# Substitutions in a minibinder against a Gaiella cupin domain-containing protein

The target is a cupin domain-containing protein from Gaiella sp.

Target sequence: MSYKALDADEMNVTWGTFRMVRHELGGTAFGLNQIDFPPYKVGPEHDEMQSGQEEIYYCISGSGTLTIDGDPVELRPGRYILVSPDAKRHPEAGEDGMSFICAGGVPGGVYEPWVPPEE

Starting minibinder: SNLTPEEREVIRILKVRFGALKIADAVLEMLNLEQLEAFRETLEDAVGMGASLSDVLWAASFFLWDNGYYLDTSEPPYTARRLTPEEER

Predicted complex (target, then binder):
């Protein structure tokens, strides 16, 4: 396959907010999610140590904050934020909500989904 | 007395399969059987779509929110509280 194209409104929205863009397009090299938050929604604090991924966040519309190791960093259209795997981060949408993407990858690697332990 | 055998079995599976999420046992015990089965289904669907562990945690957090709980992931094991009326709006 040379390419696959989808508009965001053609993708499944899971958990009320989440488009797993890599999954929807069938990509294998890096992660990419689009997340649409209503006003003031807070995402869970986490790191990416299990995956080993660095991530870039970019706000499509609205605005909010990405708090990184306790440091609040504005996330707004036109701003790109690189986050290392070991940093604890969480996003929070402002009064107008926030639509943002998060791209992740391990240098020289392929995307590796998490596999839970067998029952 | 508090948990049925069916609820205990779903909780056992969740702890085996999704223990890496570090969600406290008390959070799972807040959910009734219907919610526990839907929670497991939600997390398994995320795995089936190739989610990272952090994406599975997002799924857990949003599921709990939709069921009236805020999952506090500031310090493991993660606890939950009821949403405020403001948050439910």
């Amino acid at each position: 396959m040379s390419y696959k194209a989808l508009d965001a409104d053609e993708m499944n929205v899971t958990w009320g907010t989440f488009r797993m863009v890599r999954h929807e397009l069938g990509g294998t090299a890096f992660g990419l999610n689009q997340i649409d938050f209503p006003p003031y929604k807070v995402g869970p604090e986490h790191d990416e140590m299990q995956s080993g991924q660095e991530e870039i966040y970019y706000c499509i519309s609205g605005s909010g904050t990405l708090t990184i190791d306790g440091d609040p960093v504005e996330l707004r259209p036109g701003r790109y934020i690189l986050v290392s795997p070991d940093a604890k981060r969480h996003p929070e949408a402002g009064e107008d909500g926030m639509s943002f993407i998060c791209a992740g990858g391990v240098p020289g690697g392929v995307y590796e989904p998490w596999v839970p332990p067998e029952e | 007395s508090n948990l049925t055998p069916e609820e205990r079995e779903v909780i056992r599976i969740l702890k085996v399969r999704f223990g890496a999420l570090k969600i406290a046992d008390a959070v799972l015990e807040m959910l009734n059987l219907e919610q526990l089965e839907a929670f497991r289904e939600t997390l398994e669907d995320a795995v089936g779509m190739g989610a990272s562990l952090s994406d599975v945690l997002w799924a857990a957090s949003f599921f709990l929110w939709d069921n009236g709980y805020y999952l506090d992931t500031s310090e493991p094991p993660y606890t939950a509280r009821r949403l405020t009326p403001e948050e439910e709006r």

All structures and binding effects described here are predicted by computation rather than measured in a laboratory.

## Variant 1: V47A

Binder V47 lies in helix 3 and has no persistent contact with the target in the starting design. Shortening it to alanine is predicted to be tolerated. A47 makes no lasting contact either, so there is probably little interface to lose. The starting design remains the current lead.

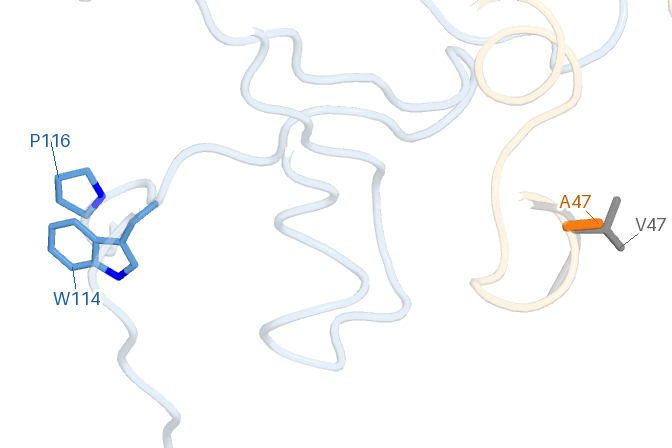
V47A is shown with the old side chain in gray, the new one in orange, and target W114 and P116 in blue. Dashes in these pictures mark polar contacts in a single prediction; the text follows the consensus of the predictions, so the two can differ.

## Variant 2: S61F

Binder S61, in helix 4, rests against target P44. Here the small polar serine becomes phenylalanine, and the predicted effect is positive.

F61 spreads across target V42, G43 and P44. Elsewhere, binder W65 reaches target V42, and the backbone of binder S74 gains a hydrogen bond to target K88. Glycine leaves the backbone accessible, while valine and proline offer nonpolar surface, so a broad ring probably covers this loop better than serine can. S61F is carried forward in the current lead.

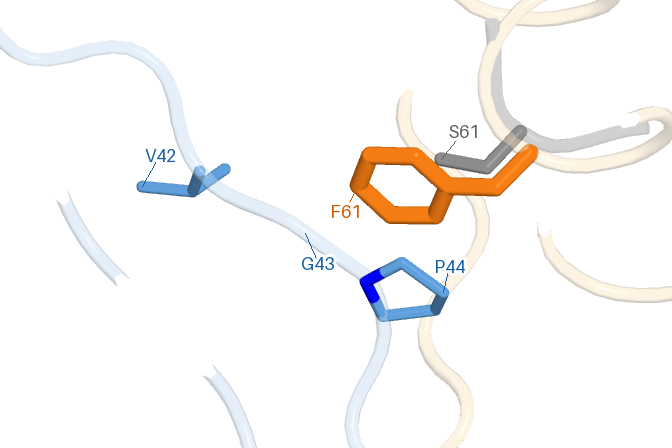
S61F is shown beside target V42, G43 and P44.

## Variant 3: F62L

The next residue in binder helix 4, F62, touches target W15, F37 and K41. Replacing it with leucine is predicted to be advantageous.

L62 keeps only the contact with W15, and binder W58 loses its contacts with target W15 and H46. These losses do not explain the gain. One possibility is that leucine stays hydrophobic while fitting beside W15 more easily than a rigid ring. A residue that touches more of the target need not make a better design. F62L joins S61F in the current lead.

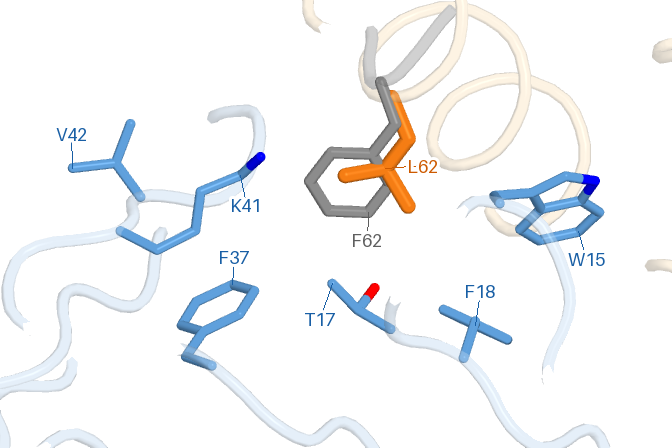
F62L is shown with target W15, T17, F18, F37, K41 and V42.

## Variant 4: V47E

In the model of the current lead, V47 of binder helix 3 now lies against target W114 and P116. This variant puts a negatively charged glutamate there, and the predicted effect is neutral.

E47 has no persistent target contact. Binder R17 also loses its hydrogen bond to the backbone of target P116, and binder V56 parts from target W114. These particular contacts appear to be dispensable. The current lead keeps valine.

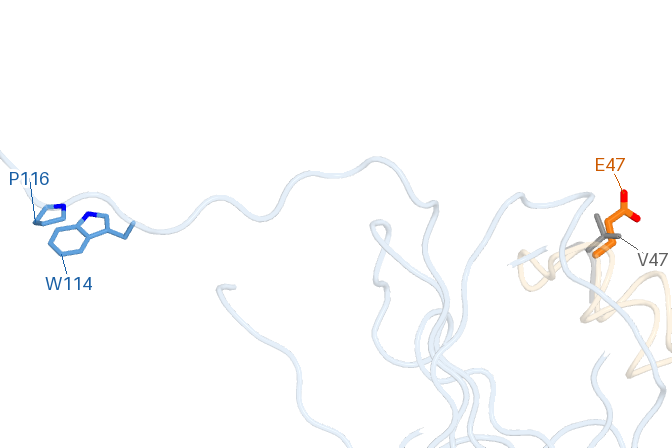
V47E is shown near target W114 and P116.

## Variant 5: F61L

F61 in binder helix 4 covers target V42, G43 and P44. Exchanging it for leucine is predicted to be severely damaging.

L61 reaches only P44. Binder W65 loses target V42, binder A20 loses target W114, and the backbone of binder G50 no longer hydrogen-bonds to target R22. New contacts from binder L57 to target P44 and from binder W58 to target F100 do not compensate. Since serine and leucine both touch only P44 and both fare worse than phenylalanine, the reach of the ring probably matters more than hydrophobicity alone. F61 stays.

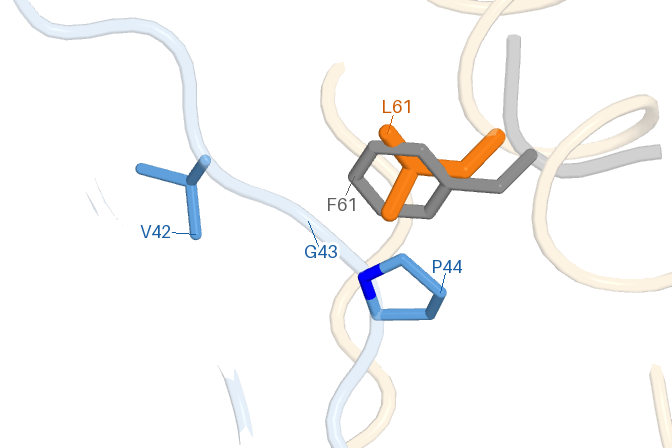
F61L is shown against target V42, G43 and P44.

## Variant 6: R89Y

R89, in the loop that ends the binder, only grazes target P39. A change to tyrosine is predicted to be tolerated. Y89 finds no stable partner on the target, which suggests that this position is too peripheral for its charge or shape to matter much. The substitution is not kept.

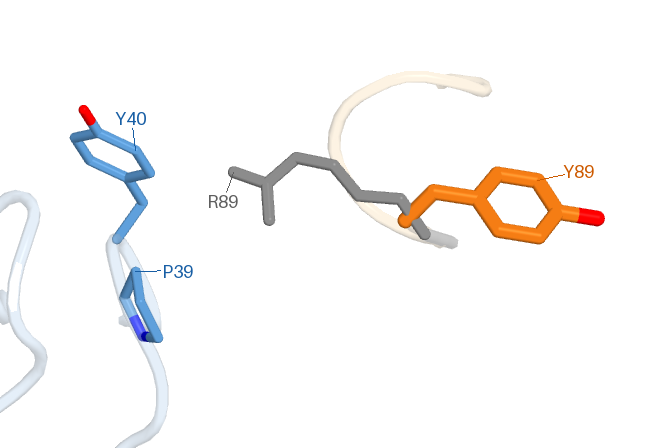
R89Y is shown with target P39 and Y40.

## Variant 7: R17K

R17 in binder helix 1 hydrogen-bonds to the backbone of target P116 and P117 and lies against P116 and E119. With lysine in its place, the predicted effect is neutral.

K17 still touches P116 and E119 but lacks the hydrogen bonds. A long, positively charged side chain may be sufficient beside the target's acidic tail, with those bonds adding little. The current lead retains arginine.

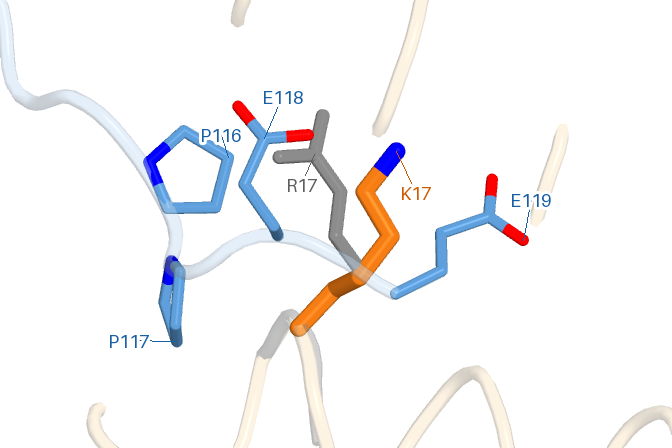
R17K is shown alongside target P116, P117, E118 and E119.

## Variant 8: F18Y

Binder F18, also in helix 1, sits against target W114. Tyrosine adds a hydroxyl to its ring, a change predicted to be tolerated. Y18 meets the same tryptophan, so the aromatic ring common to both residues probably supplies the contact. The current lead is unchanged.

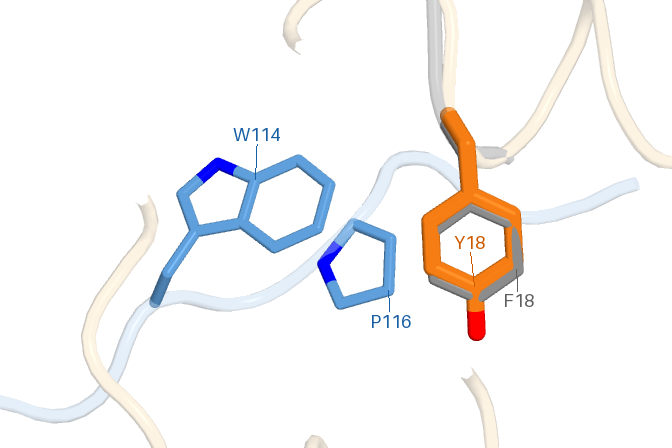
Binder substitution F18Y is shown with target W114 and P116.

## Variant 9: L62V

L62 in binder helix 4 leans on target W15. This variant substitutes the shorter valine, and the predicted effect is negative.

V62 still touches W15. Binder D55 trades target F18 for W15, and binder W58 regains target H46. Binder R17 loses its hydrogen bond to the backbone of target P116, and binder V47 loses target W114. Valine branches close to the backbone and suits helices less well, so leucine may offer the best balance of reach and fit between valine and phenylalanine. L62 stays.

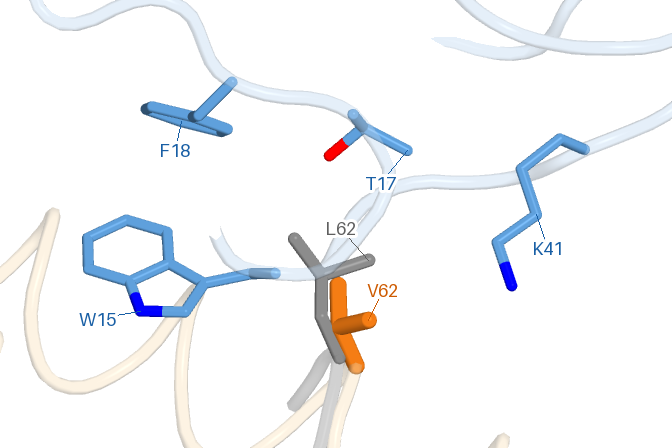
L62V is shown among target W15, T17, F18 and K41.

## Variant 10: W58H

W58 projects from binder helix 4 into a pocket lined by target F18, I35, F37, G43, P44 and P91. Substituting histidine is predicted to be damaging.

H58 reaches only F18 and P44. Target F18 also gains a contact with binder L62 and loses one with binder D55. The smaller, more polar ring probably leaves much of this largely hydrophobic pocket unfilled. The current lead keeps tryptophan.

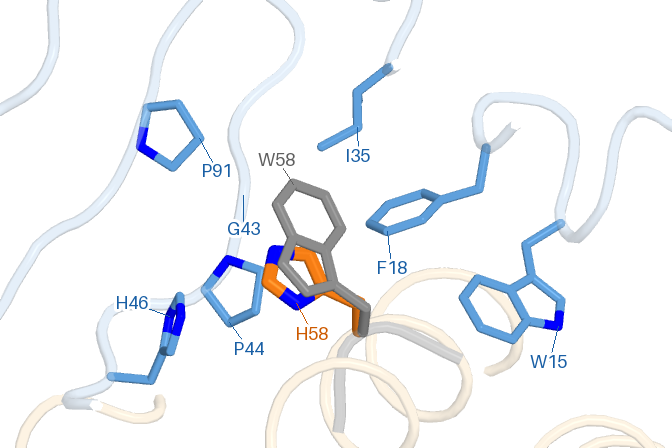
W58H is shown with target W15, F18, I35, G43, P44, H46 and P91.

## Variant 11: A20N

A20 in binder helix 1 touches target W114. Asparagine, which is larger and polar, is predicted to be tolerated here. N20 maintains that contact without adding a hydrogen bond to the target, suggesting that its amide has room but no partner. Alanine is retained.

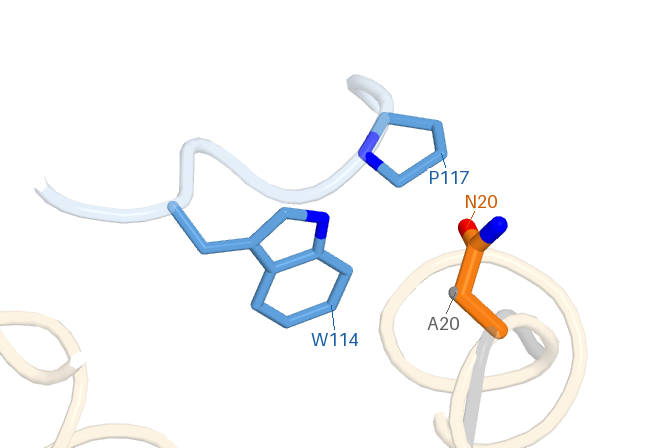
A20N is shown beside target W114 and P117.

## Variant 12: V16M

V16 in binder helix 1 contacts E119, the last residue of the target sequence. Lengthening the side chain to methionine has a neutral predicted effect. M16 reaches target E118 as well as E119, but extra nonpolar surface probably gains little against charged residues at a chain end. The substitution is not carried forward.

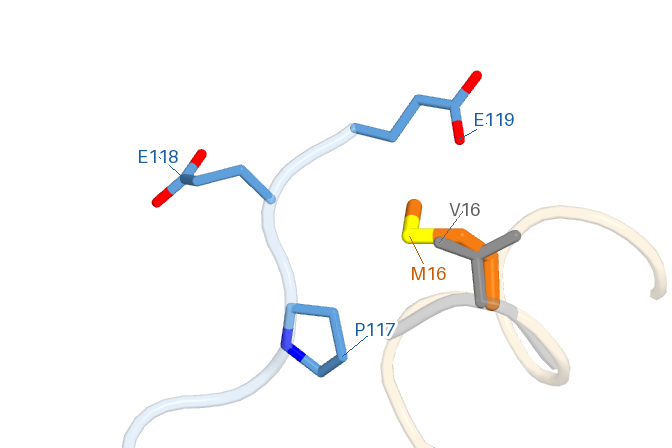
V16M is shown near target P117, E118 and E119.

## Variant 13: A51S

Binder A51 lies in the loop between helices 3 and 4, where its backbone hydrogen-bonds to the backbone of target W114. Serine adds a hydroxyl to the side chain, and the predicted effect is strongly positive.

Binder S51 makes the same backbone bond. Elsewhere, binder R17 gains a contact with target E118, and binder L62 replaces binder D55 against target F18. These modest shifts do not readily explain so large a gain. The hydroxyl might help settle the loop in a favorable shape, but that is conjecture. A51S joins S61F and F62L in the current lead.

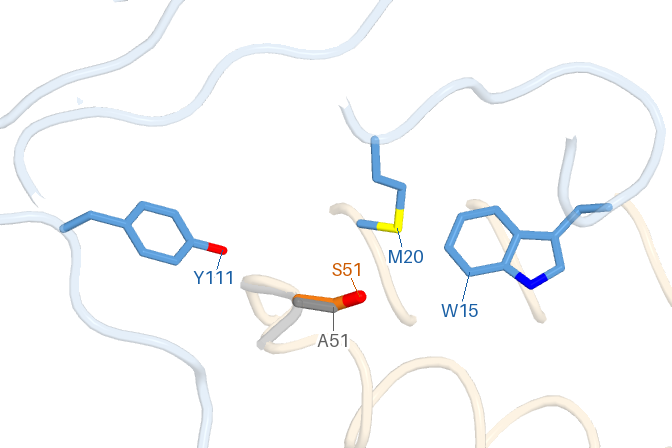
A51S is shown with target W15, M20 and Y111.

## Variant 14: L53V

L53, at the start of binder helix 4, touches target Q50 and W114. Valine at this position is predicted to be damaging. V53 has the same partners, so the contacts alone do not account for the result. Its shorter reach or weaker preference for helices could be responsible. L53 stays.

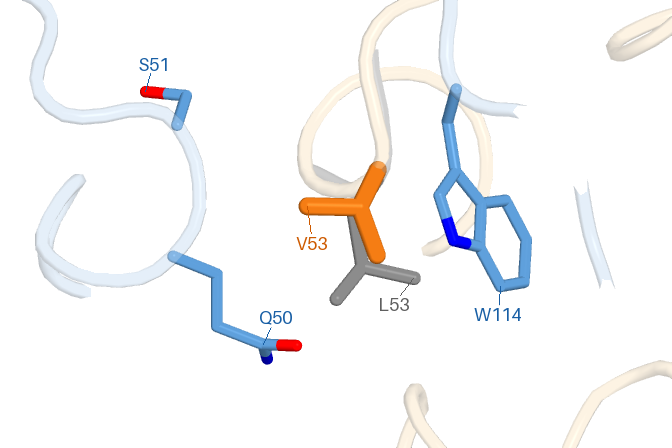
L53V is shown next to target Q50, S51 and W114.

## Variant 15: G50H

Binder G50, in the loop before helix 4, uses its backbone to hydrogen-bond to target R22 and Y111. When it becomes histidine, the predicted effect is negative.

H50 preserves those bonds and adds a contact with target P113, so lost contacts are not the explanation. Glycine readily adopts backbone angles that are costly for other residues, and this loop may need that freedom. The current lead keeps G50.

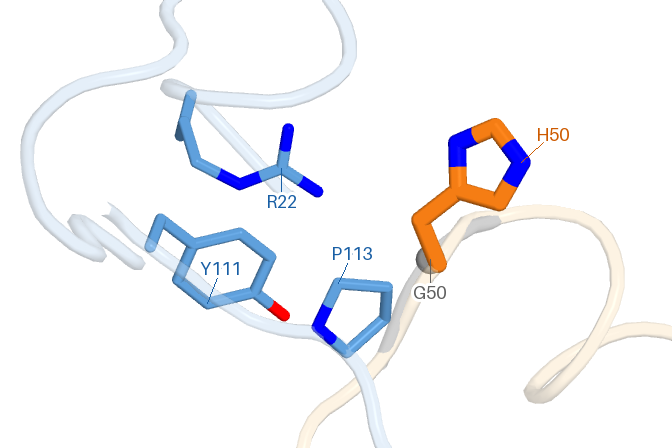
G50H is shown with target R22, Y111 and P113.

## Variant 16: S52T

In the same binder loop, the backbone of S52 hydrogen-bonds to target Y111. Threonine adds a methyl group and is predicted to be tolerated.

T52 keeps the bond and also touches target S51 and Y111, while the backbone of binder L53 gains a hydrogen bond to target Q50. The site seems to accommodate the methyl without benefiting from the added contacts. Serine is retained.

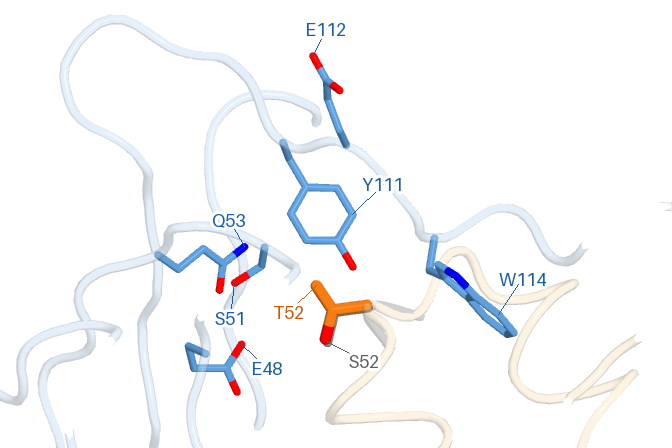
S52T is shown among target E48, S51, Q53, Y111, E112 and W114.

## Variant 17: S54K

S54 in binder helix 4 sits against target H46 and hydrogen-bonds to target E48. Introducing a long, positively charged lysine has a strongly negative predicted effect.

K54 touches H46 and E48 and forms a salt bridge with target E55, but the hydrogen bond to E48 is gone. Crowding, together with the cost of stripping water from a charged group, probably outweighs the new ion pair. Nearby acidic residues are not enough to make a site suit lysine. S54 stays.

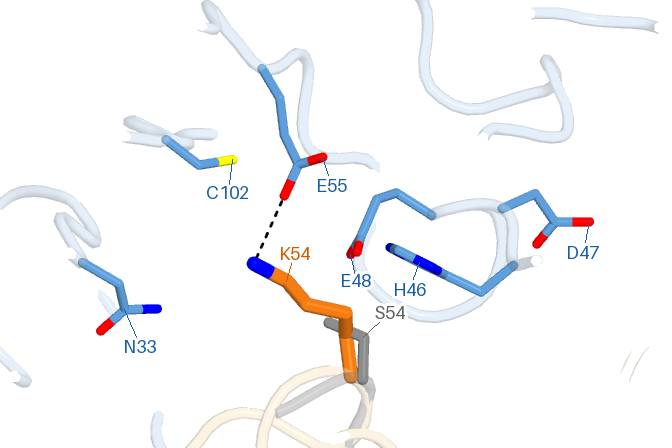
S54K is shown with target N33, H46, D47, E48, E55 and C102.

## Variant 18: V16S

V16 of binder helix 1, which touches target E119, now becomes serine. The predicted effect is neutral. S16 keeps that contact and hydrogen-bonds to the backbone of target E118. With both methionine and serine performing about as well as valine, this position appears to be permissive. The current lead is unchanged.

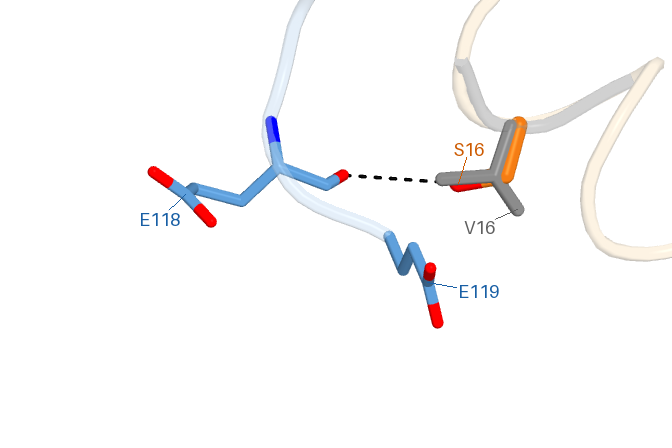
V16S is shown beside target E118 and E119.

## The final design: A51S, S61F and F62L

The best design overall carries A51S, S61F and F62L. Relative to the starting minibinder, their combined predicted effect is strongly positive, and the interface is modelled with confidence.

Final sequence: SNLTPEEREVIRILKVRFGALKIADAVLEMLNLEQLEAFRETLEDAVGMGSSLSDVLWAAFLFLWDNGYYLDTSEPPYTARRLTPEEER

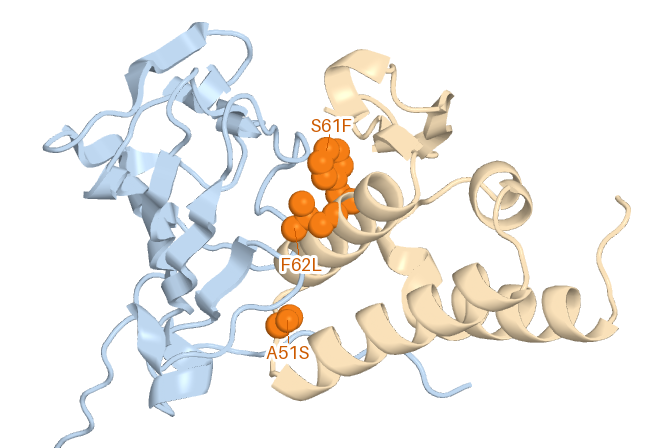
The final complex is shown with the target in pale blue, the binder in pale orange, and the side chains that differ from the start as orange spheres.

## What this target wants from a binder

The predictions favor a carefully sized hydrophobic face on binder helix 4. Tryptophan at position 58 occupies the pocket around target F18, I35, F37 and P91, and phenylalanine at 61 covers target V42 through P44. Leucine is favored both at 62, against target W15 and F18, and at 53, against target Q50 and W114. Position 54 appears to need a small polar side chain, such as serine, that can hydrogen-bond to target E48.

The preceding binder loop meets target R22, Y111 and W114 through backbone hydrogen bonds. Here the predictions favor small residues: glycine at 50, serine at 51, and serine or threonine at 52. Binder M49, D55 and W65 also sit in the modelled interface, but their preferences are untested. Binder positions 16, 17, 18, 20, 47 and 89 tolerate the substitutions tried without a predicted gain.

The changes to avoid, by these predictions, are histidine at binder position 58 or 50, leucine or serine at 61, valine at 53 or 62, phenylalanine at 62, and lysine at 54. Across the interface, they favor side chains that fit their sites over those that merely add contacts.